The target was the probable D-glycero-D-manno-heptose-1,7-bisphosphate 7-phosphatase from Thermoplasma acidophilum.

Target sequence: METVRIIYVRDNQTLKTVFVDRDGTINRDCPYCHELDDLQIYDDTVGILKHYQGKGYRIIIVTNQSGIGRGYFSMEEFRRFNDGVVNRLLDLGVKVSATYFCPHRPDEGCSCRKPGIGLINEALSDFRVDIGGSLVIGDRDDVDGQLARNLGLPFRIVSH

Starting minibinder, 70 residues: GILEFLESKDAELAQKIFKAFKADLLKTKGLDYDSLEINDQQYYFSQFLKEYYPELHQQAKQEGGFRRPQ

Computed backbone of the complex, before any changes:
Amino acid sequence: METVRIIYVRDNQTLKTVFVDRDGTINRDCPYCHELDDLQIYDDTVGILKHYQGKGYRIIIVTNQSGIGRGYFSMEEFRRFNDGVVNRLLDLGVKVSATYFCPHRPDEGCSCRKPGIGLINEALSDFRVDIGGSLVIGDRDDVDGQLARNLGLPFRIVSH
Amino acid sequence: GILEFLESKDAELAQKIFKAFKADLLKTKGLDYDSLEINDQQYYFSQFLKEYYPELHQQAKQEGGFRRPQ
Repeated sequence: METVRIIYVRDNQTLKTVFVDRDGTINRDCPYCHELDDLQIYDDTVGILKHYQGKGYRIIIVTNQSGIGRGYFSMEEFRRFNDGVVNRLLDLGVKVSATYFCPHRPDEGCSCRKPGIGLINEALSDFRVDIGGSLVIGDRDDVDGQLARNLGLPFRIVSH
Repeated sequence: GILEFLESKDAELAQKIFKAFKADLLKTKGLDYDSLEINDQQYYFSQFLKEYYPELHQQAKQEGGFRRPQ
């Protein structure tokens, strides 16, 4: 399966960018969440994202979604849930420009699954990013922290 | 995981639910829990809990009883 993207807001500005994890970072972790009644947003992460947005950063979600490749939910179910997350963030004052996601099982040998950098490369193909001023935010050092280290970027860990 | 969370609240009830889950999994899907990889174990138990014990499922979700699969 190939890397898939959802672009909500296009722009051609060169901006510092927050690459933020979704599950366990923005919304409360639950196994293979894909239904809107499962959606619970973390207020502390909203505050952090608003802080960076106020400094002119673009916000991009970068997420591993192996439930798609495992057959637990469809691409359309994922899309509906992801749109729900993005819309709730917008209602709370955070504008997400795009979501990049890896739909693969971990054993598929893909190039996009975090801590691999494939999802970031896709984002760089769609947006003008001041990468040297950018950062990764997530709740797992072994995944999101390692993604940041592979890119040579700062990592901000969140815990709830 | 989910089972450890439920055990922390009421170990006797948690074991009763888990035994019912394994029996249901075998009866309705022909699957042996102990033969499943960890992600399938977590997925099917979460779905069972959501369907038959929705308040416990919601409590586990709210109190961090879930862990994100690898």

All structures and binding outcomes here were predicted by a computer model, not measured.

Trial 1 combined N39D+Q62E, turning amides in the binder's third and fourth helices into acids. The starting design had no reliable placement on the target, so neither Asn39 nor Gln62 had assignable contacts. Predicted affinity was essentially unchanged. The placement stayed uncertain, and the start remained the running best.

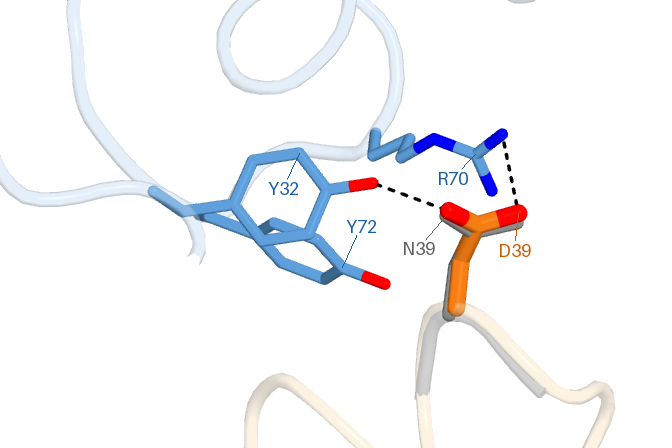
N39D near target Tyr32, Arg70 and Tyr72, with the old side chain in gray, the new one in orange and the target's residues in blue. These views use one predicted model apiece and draw its polar contacts as dashes; some don't hold up in repeat predictions, and the text doesn't count them.

Trial 2, F66Y, added a hydroxyl to Phe66, a binder loop residue with no established partner. The variant scored about level with the start and was not kept. No contacts could be assigned to the tyrosine either.

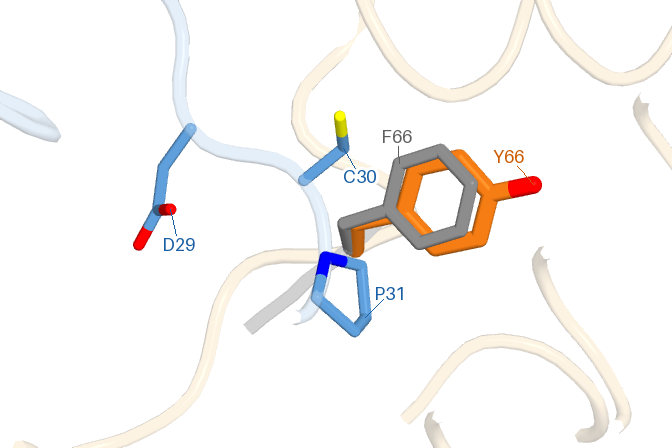
F66Y beside target Asp29, Cys30 and Pro31.

Trial 3, D40K, reversed a charge in the binder's third helix, where the contacts of Asp40 were unknown. Predicted affinity fell, and Asp40 stayed. The position may have preferred a short or acidic side chain, but there was no trustworthy geometry to show why.

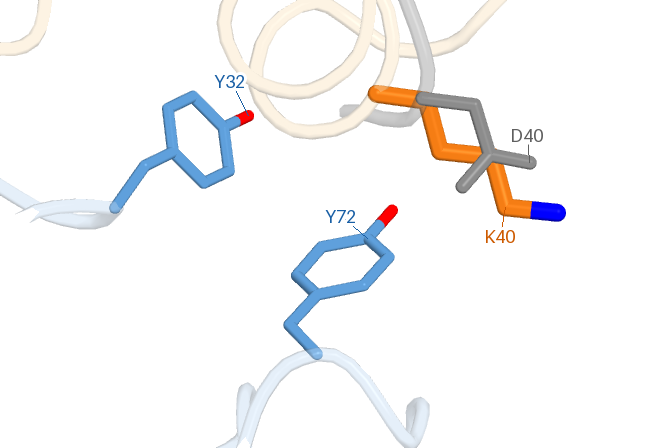
D40K with target Tyr32 and Tyr72.

Trial 4, Y43F, removed the hydroxyl from binder Tyr43, whose partners were likewise unresolved. The substitution was computed to be roughly neutral and was set aside. With the complex still ill defined, this said little about the hydroxyl's role.

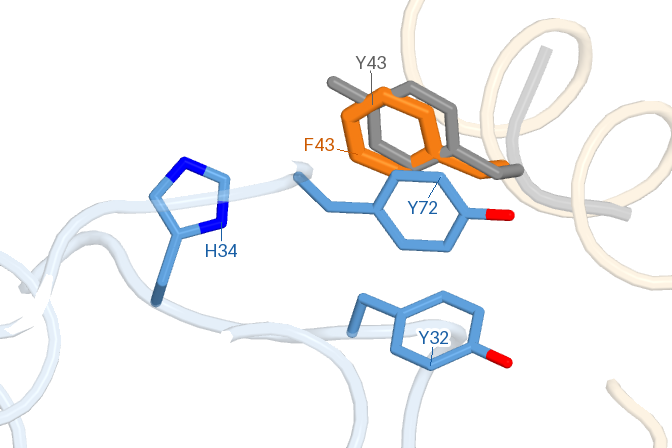
Y43F alongside target Tyr32, His34 and Tyr72.

Trial 5, K61H+Q62W, put two rings into the binder's fourth helix in place of Lys61 and Gln62, neither of which had known contacts. The pair was predicted to destabilize the complex and was dropped. No dependable arrangement emerged, and the loss of charge could not be separated from the added bulk.

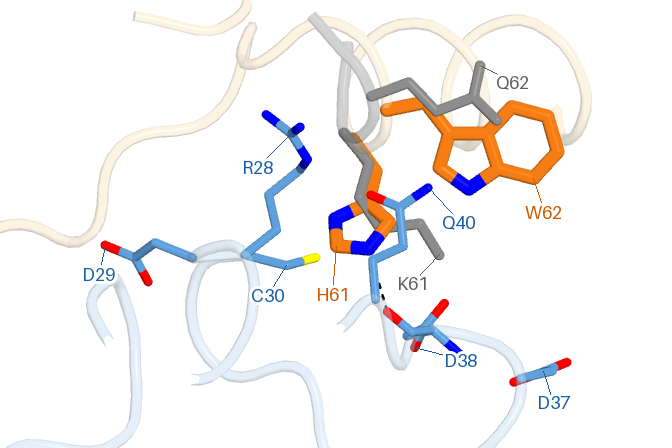
K61H+Q62W near target Arg28, Asp29, Cys30, Asp37, Asp38 and Gln40.

Trial 6, K61M, exchanged the same unplaced lysine for an uncharged side chain of similar length. Predicted affinity held about steady, leaving the start as the running best. The binder was still not reliably positioned, and the charge at 61 seemed to matter little in this background.

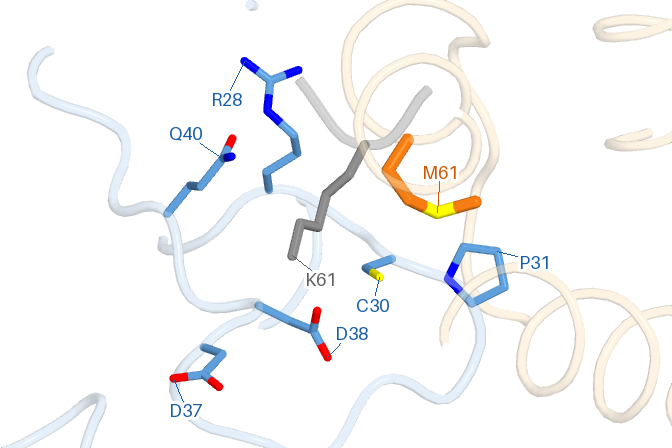
K61M with nearby target residues, including Arg28, Cys30 and Asp38.

Trial 7, Q70W, replaced the binder's last residue, Gln70, which had no defined partner. The variant scored below the start and was discarded. Its placement was too uncertain for contacts to explain the loss.

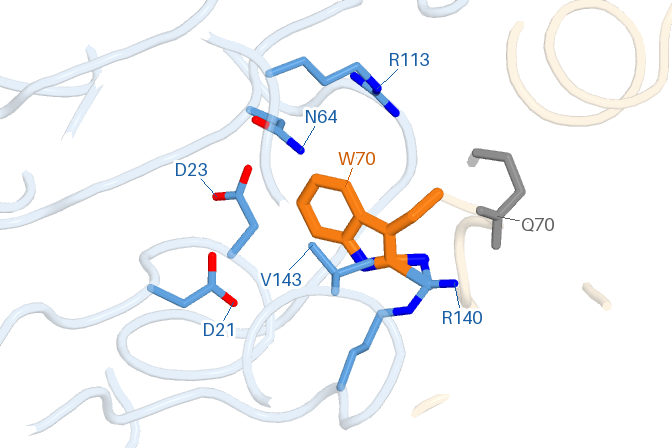
Q70W among target residues including Asp23, Arg113 and Arg140.

Trial 8 made N39D alone, again from a binder Asn39 without assignable contacts. Predicted affinity rose slightly, and this design became the running best. The binder now had a credible position, with its Asp39 hydrogen bonding to target Tyr32, forming a salt bridge with target Arg70 and resting against both. A short carboxylate plausibly suited this pairing of a hydrogen bond donor and a positive charge. The gain was small, however, and had not appeared alongside Q62E in trial 1.

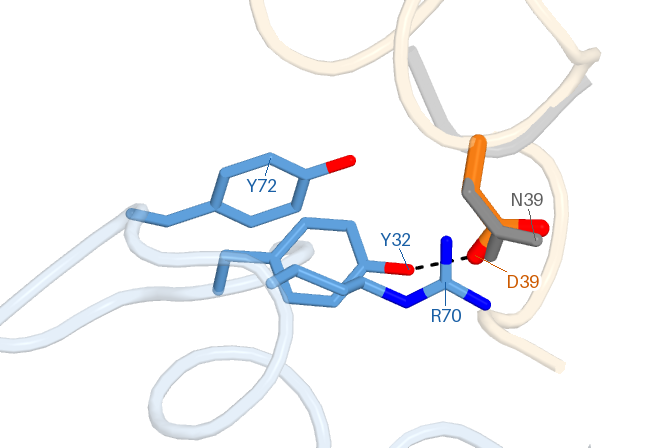
N39D with target Tyr32, Arg70 and Tyr72.

Trial 9 introduced A11P+K61R. Binder Ala11, in the second helix, had no persistent contact with the target, while Lys61 lay against target Cys30 and formed a salt bridge with target Asp38. The pair was computed to be favorable, and both were carried forward. Pro11 made no lasting contact either, but Arg61 hydrogen bonded to the backbones of target Arg28 and Asp38 and nestled among those residues, Cys30 and Gln40. Binder Pro69 also came to rest on target Asp29. Arginine's broad guanidinium group can bridge backbone carbonyls more readily than lysine's amine, a likely source of the gain, though an indirect effect of Pro11 could not be excluded.

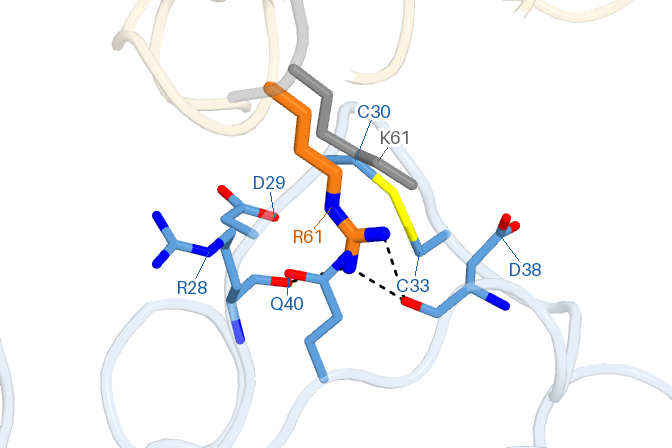
K61R near target residues including Arg28, Cys30, Asp38 and Gln40.

Trial 10 applied Y43I+R61Y. Binder Tyr43 had leaned on target Tyr32 and Tyr72 and hydrogen bonded to the latter's backbone, while Arg61 had linked the backbones of target Arg28 and Asp38. Predicted affinity fell sharply, and neither substitution was kept. The binder no longer had a clear position. Isoleucine lacked the ring and hydroxyl, and tyrosine lacked arginine's charge and multiple donors, so either change or both could have removed an anchor.

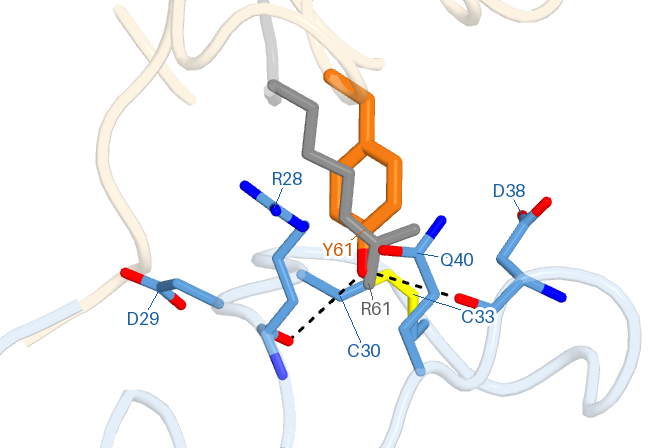
R61Y near target residues including Arg28, Cys30, Asp38 and Gln40.

Trial 11 paired Y44P+R61M. Binder Tyr44, in the third helix, had no consistent target partner, whereas Arg61 held its backbone hydrogen bonds to target Arg28 and Asp38. The variant scored far below the running best and was rejected. No reliable contacts remained to inspect. Proline may have disrupted the helix carrying binder Asp39 and Tyr43, and methionine could not supply arginine's hydrogen bonds. Methionine had been neutral in trial 6, but there it replaced lysine in a design with no defined interface to lose.

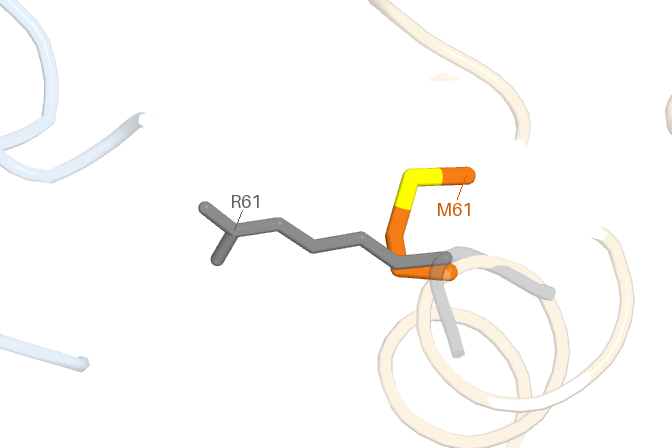
R61M, with the old binder laid onto the new pose and no target residue close enough to be drawn.

Trial 12 made D39Y+F66Y. Binder Asp39 had engaged target Tyr32 and Arg70, and Phe66 had sat against target Pro31. The substitutions were computed to be unfavorable and were not retained. The binding geometry again became uncertain. Loss of the salt bridge to Arg70 seemed the likelier cause, since F66Y alone had been neutral, although only in the starting design.

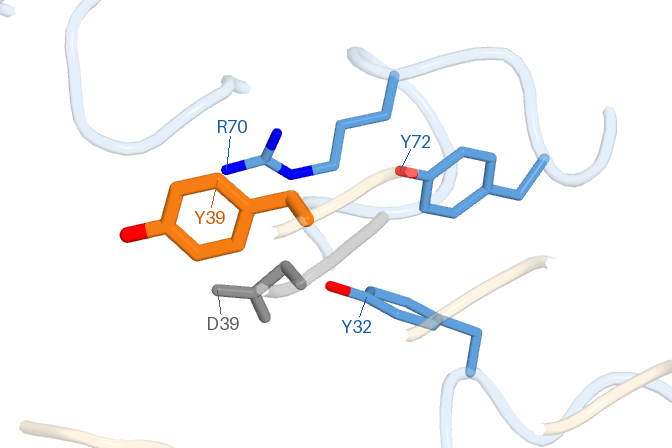
D39Y with target Tyr32, Arg70 and Tyr72.

Trial 13, H57R, changed a residue in the binder's fourth helix that had made no sustained contact with the target. It was predicted to stabilize the complex greatly and gave the new running best. Arg57 formed a salt bridge with target Asp38 and a hydrogen bond to the backbone of target Cys30. Elsewhere, binder Lys50 gained a salt bridge with target Asp37, binder Tyr43 met target His34, and the backbone of binder Asp39 hydrogen bonded to target Tyr72. Binder Arg61 lost its packing against target Arg28 and Gln40. The longer, positively charged side chain probably reached an acidic patch that histidine could not, and may have helped seat the third helix too.

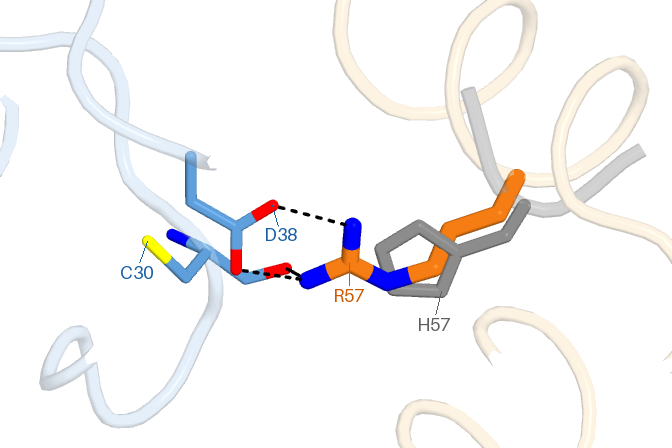
H57R beside target Cys30 and Asp38.

Trial 14 brought L56Q+Q62E to the same helix. Binder Leu56 had no regular target contact, and Gln62 only grazed target Arg28 and Gln40. The variant scored above the running best and replaced it. Gln56 also lacked a steady partner, while Glu62 settled against target Arg28. Binder Gln58 gained a hydrogen bond to target Gln40, and Arg61 lost its bond to the backbone of target Arg28. Charge attraction may have drawn Glu62 toward Arg28, though no salt bridge was seen. Q62E had brought no evident gain in trial 1, so it may have needed the better seated helix, or L56Q may have contributed indirectly.

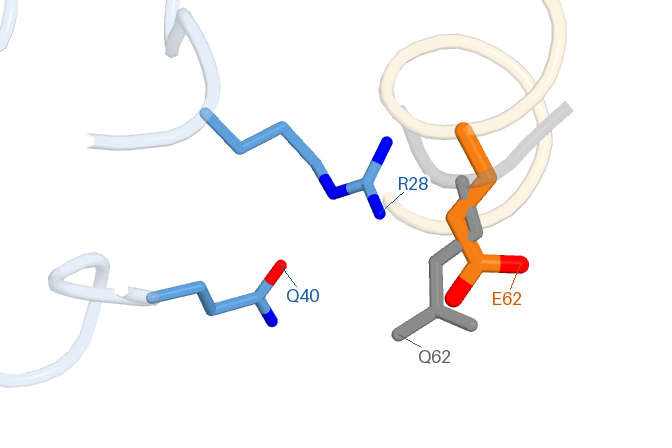
Q62E with target Arg28 and Gln40.

The best design overall carried A11P+N39D+L56Q+H57R+K61R+Q62E. It scored far above the start and had a confidently predicted interface.

Final sequence: GILEFLESKDPELAQKIFKAFKADLLKTKGLDYDSLEIDDQQYYFSQFLKEYYPEQRQQAREEGGFRRPQ

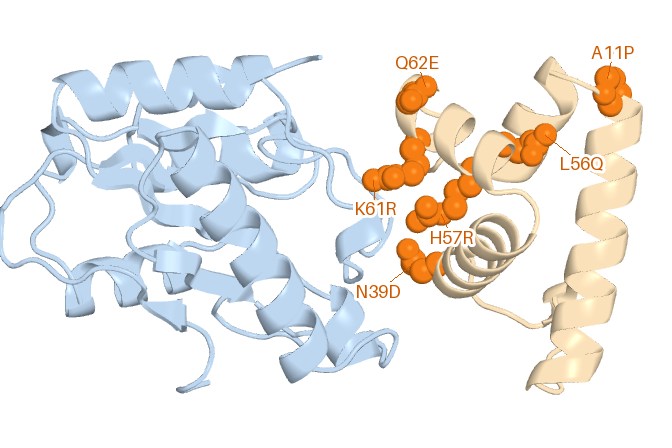
The whole final complex, with the target in pale blue, the binder in pale orange and the side chains that differ from the start as orange spheres.

Above all, the predictions favored long, positively charged side chains facing the target's acidic patch. Binder Lys50 paired with target Glu35, Asp37 and Asp38, while Arg57 and Arg61 each combined a salt bridge to Asp38 with hydrogen bonding to the target's backbone. Arginine at 57 had the clearest support, having produced a large predicted gain on its own. Nearby, binder Gln58 offered a polar partner for target Gln40, and glutamate at 62 appeared to suit target Arg28, though it was never tested alone.

Along the third helix, the predictions favored a short acid at 39 for target Tyr32 and Arg70, and were consistent with keeping aspartate at 40 for target Tyr72 and an aromatic ring at 43 for target Tyr32, His34 and Tyr72. Unchanged residues supplied much of the remaining modelled interface. Binder Gln42, Ser46, Phe66 and Pro69 surrounded target Pro31, binder Glu37 paired with target Arg105, and binder Arg68 bridged target Asp29 and Asp139.

The predictions argued against lysine at binder position 40 and tryptophan at 70. On the weaker evidence of paired substitutions, they also disfavored tyrosine at 39, isoleucine at 43, proline within the third helix, rings at 61 and 62, and giving up Arg61 once the interface had formed.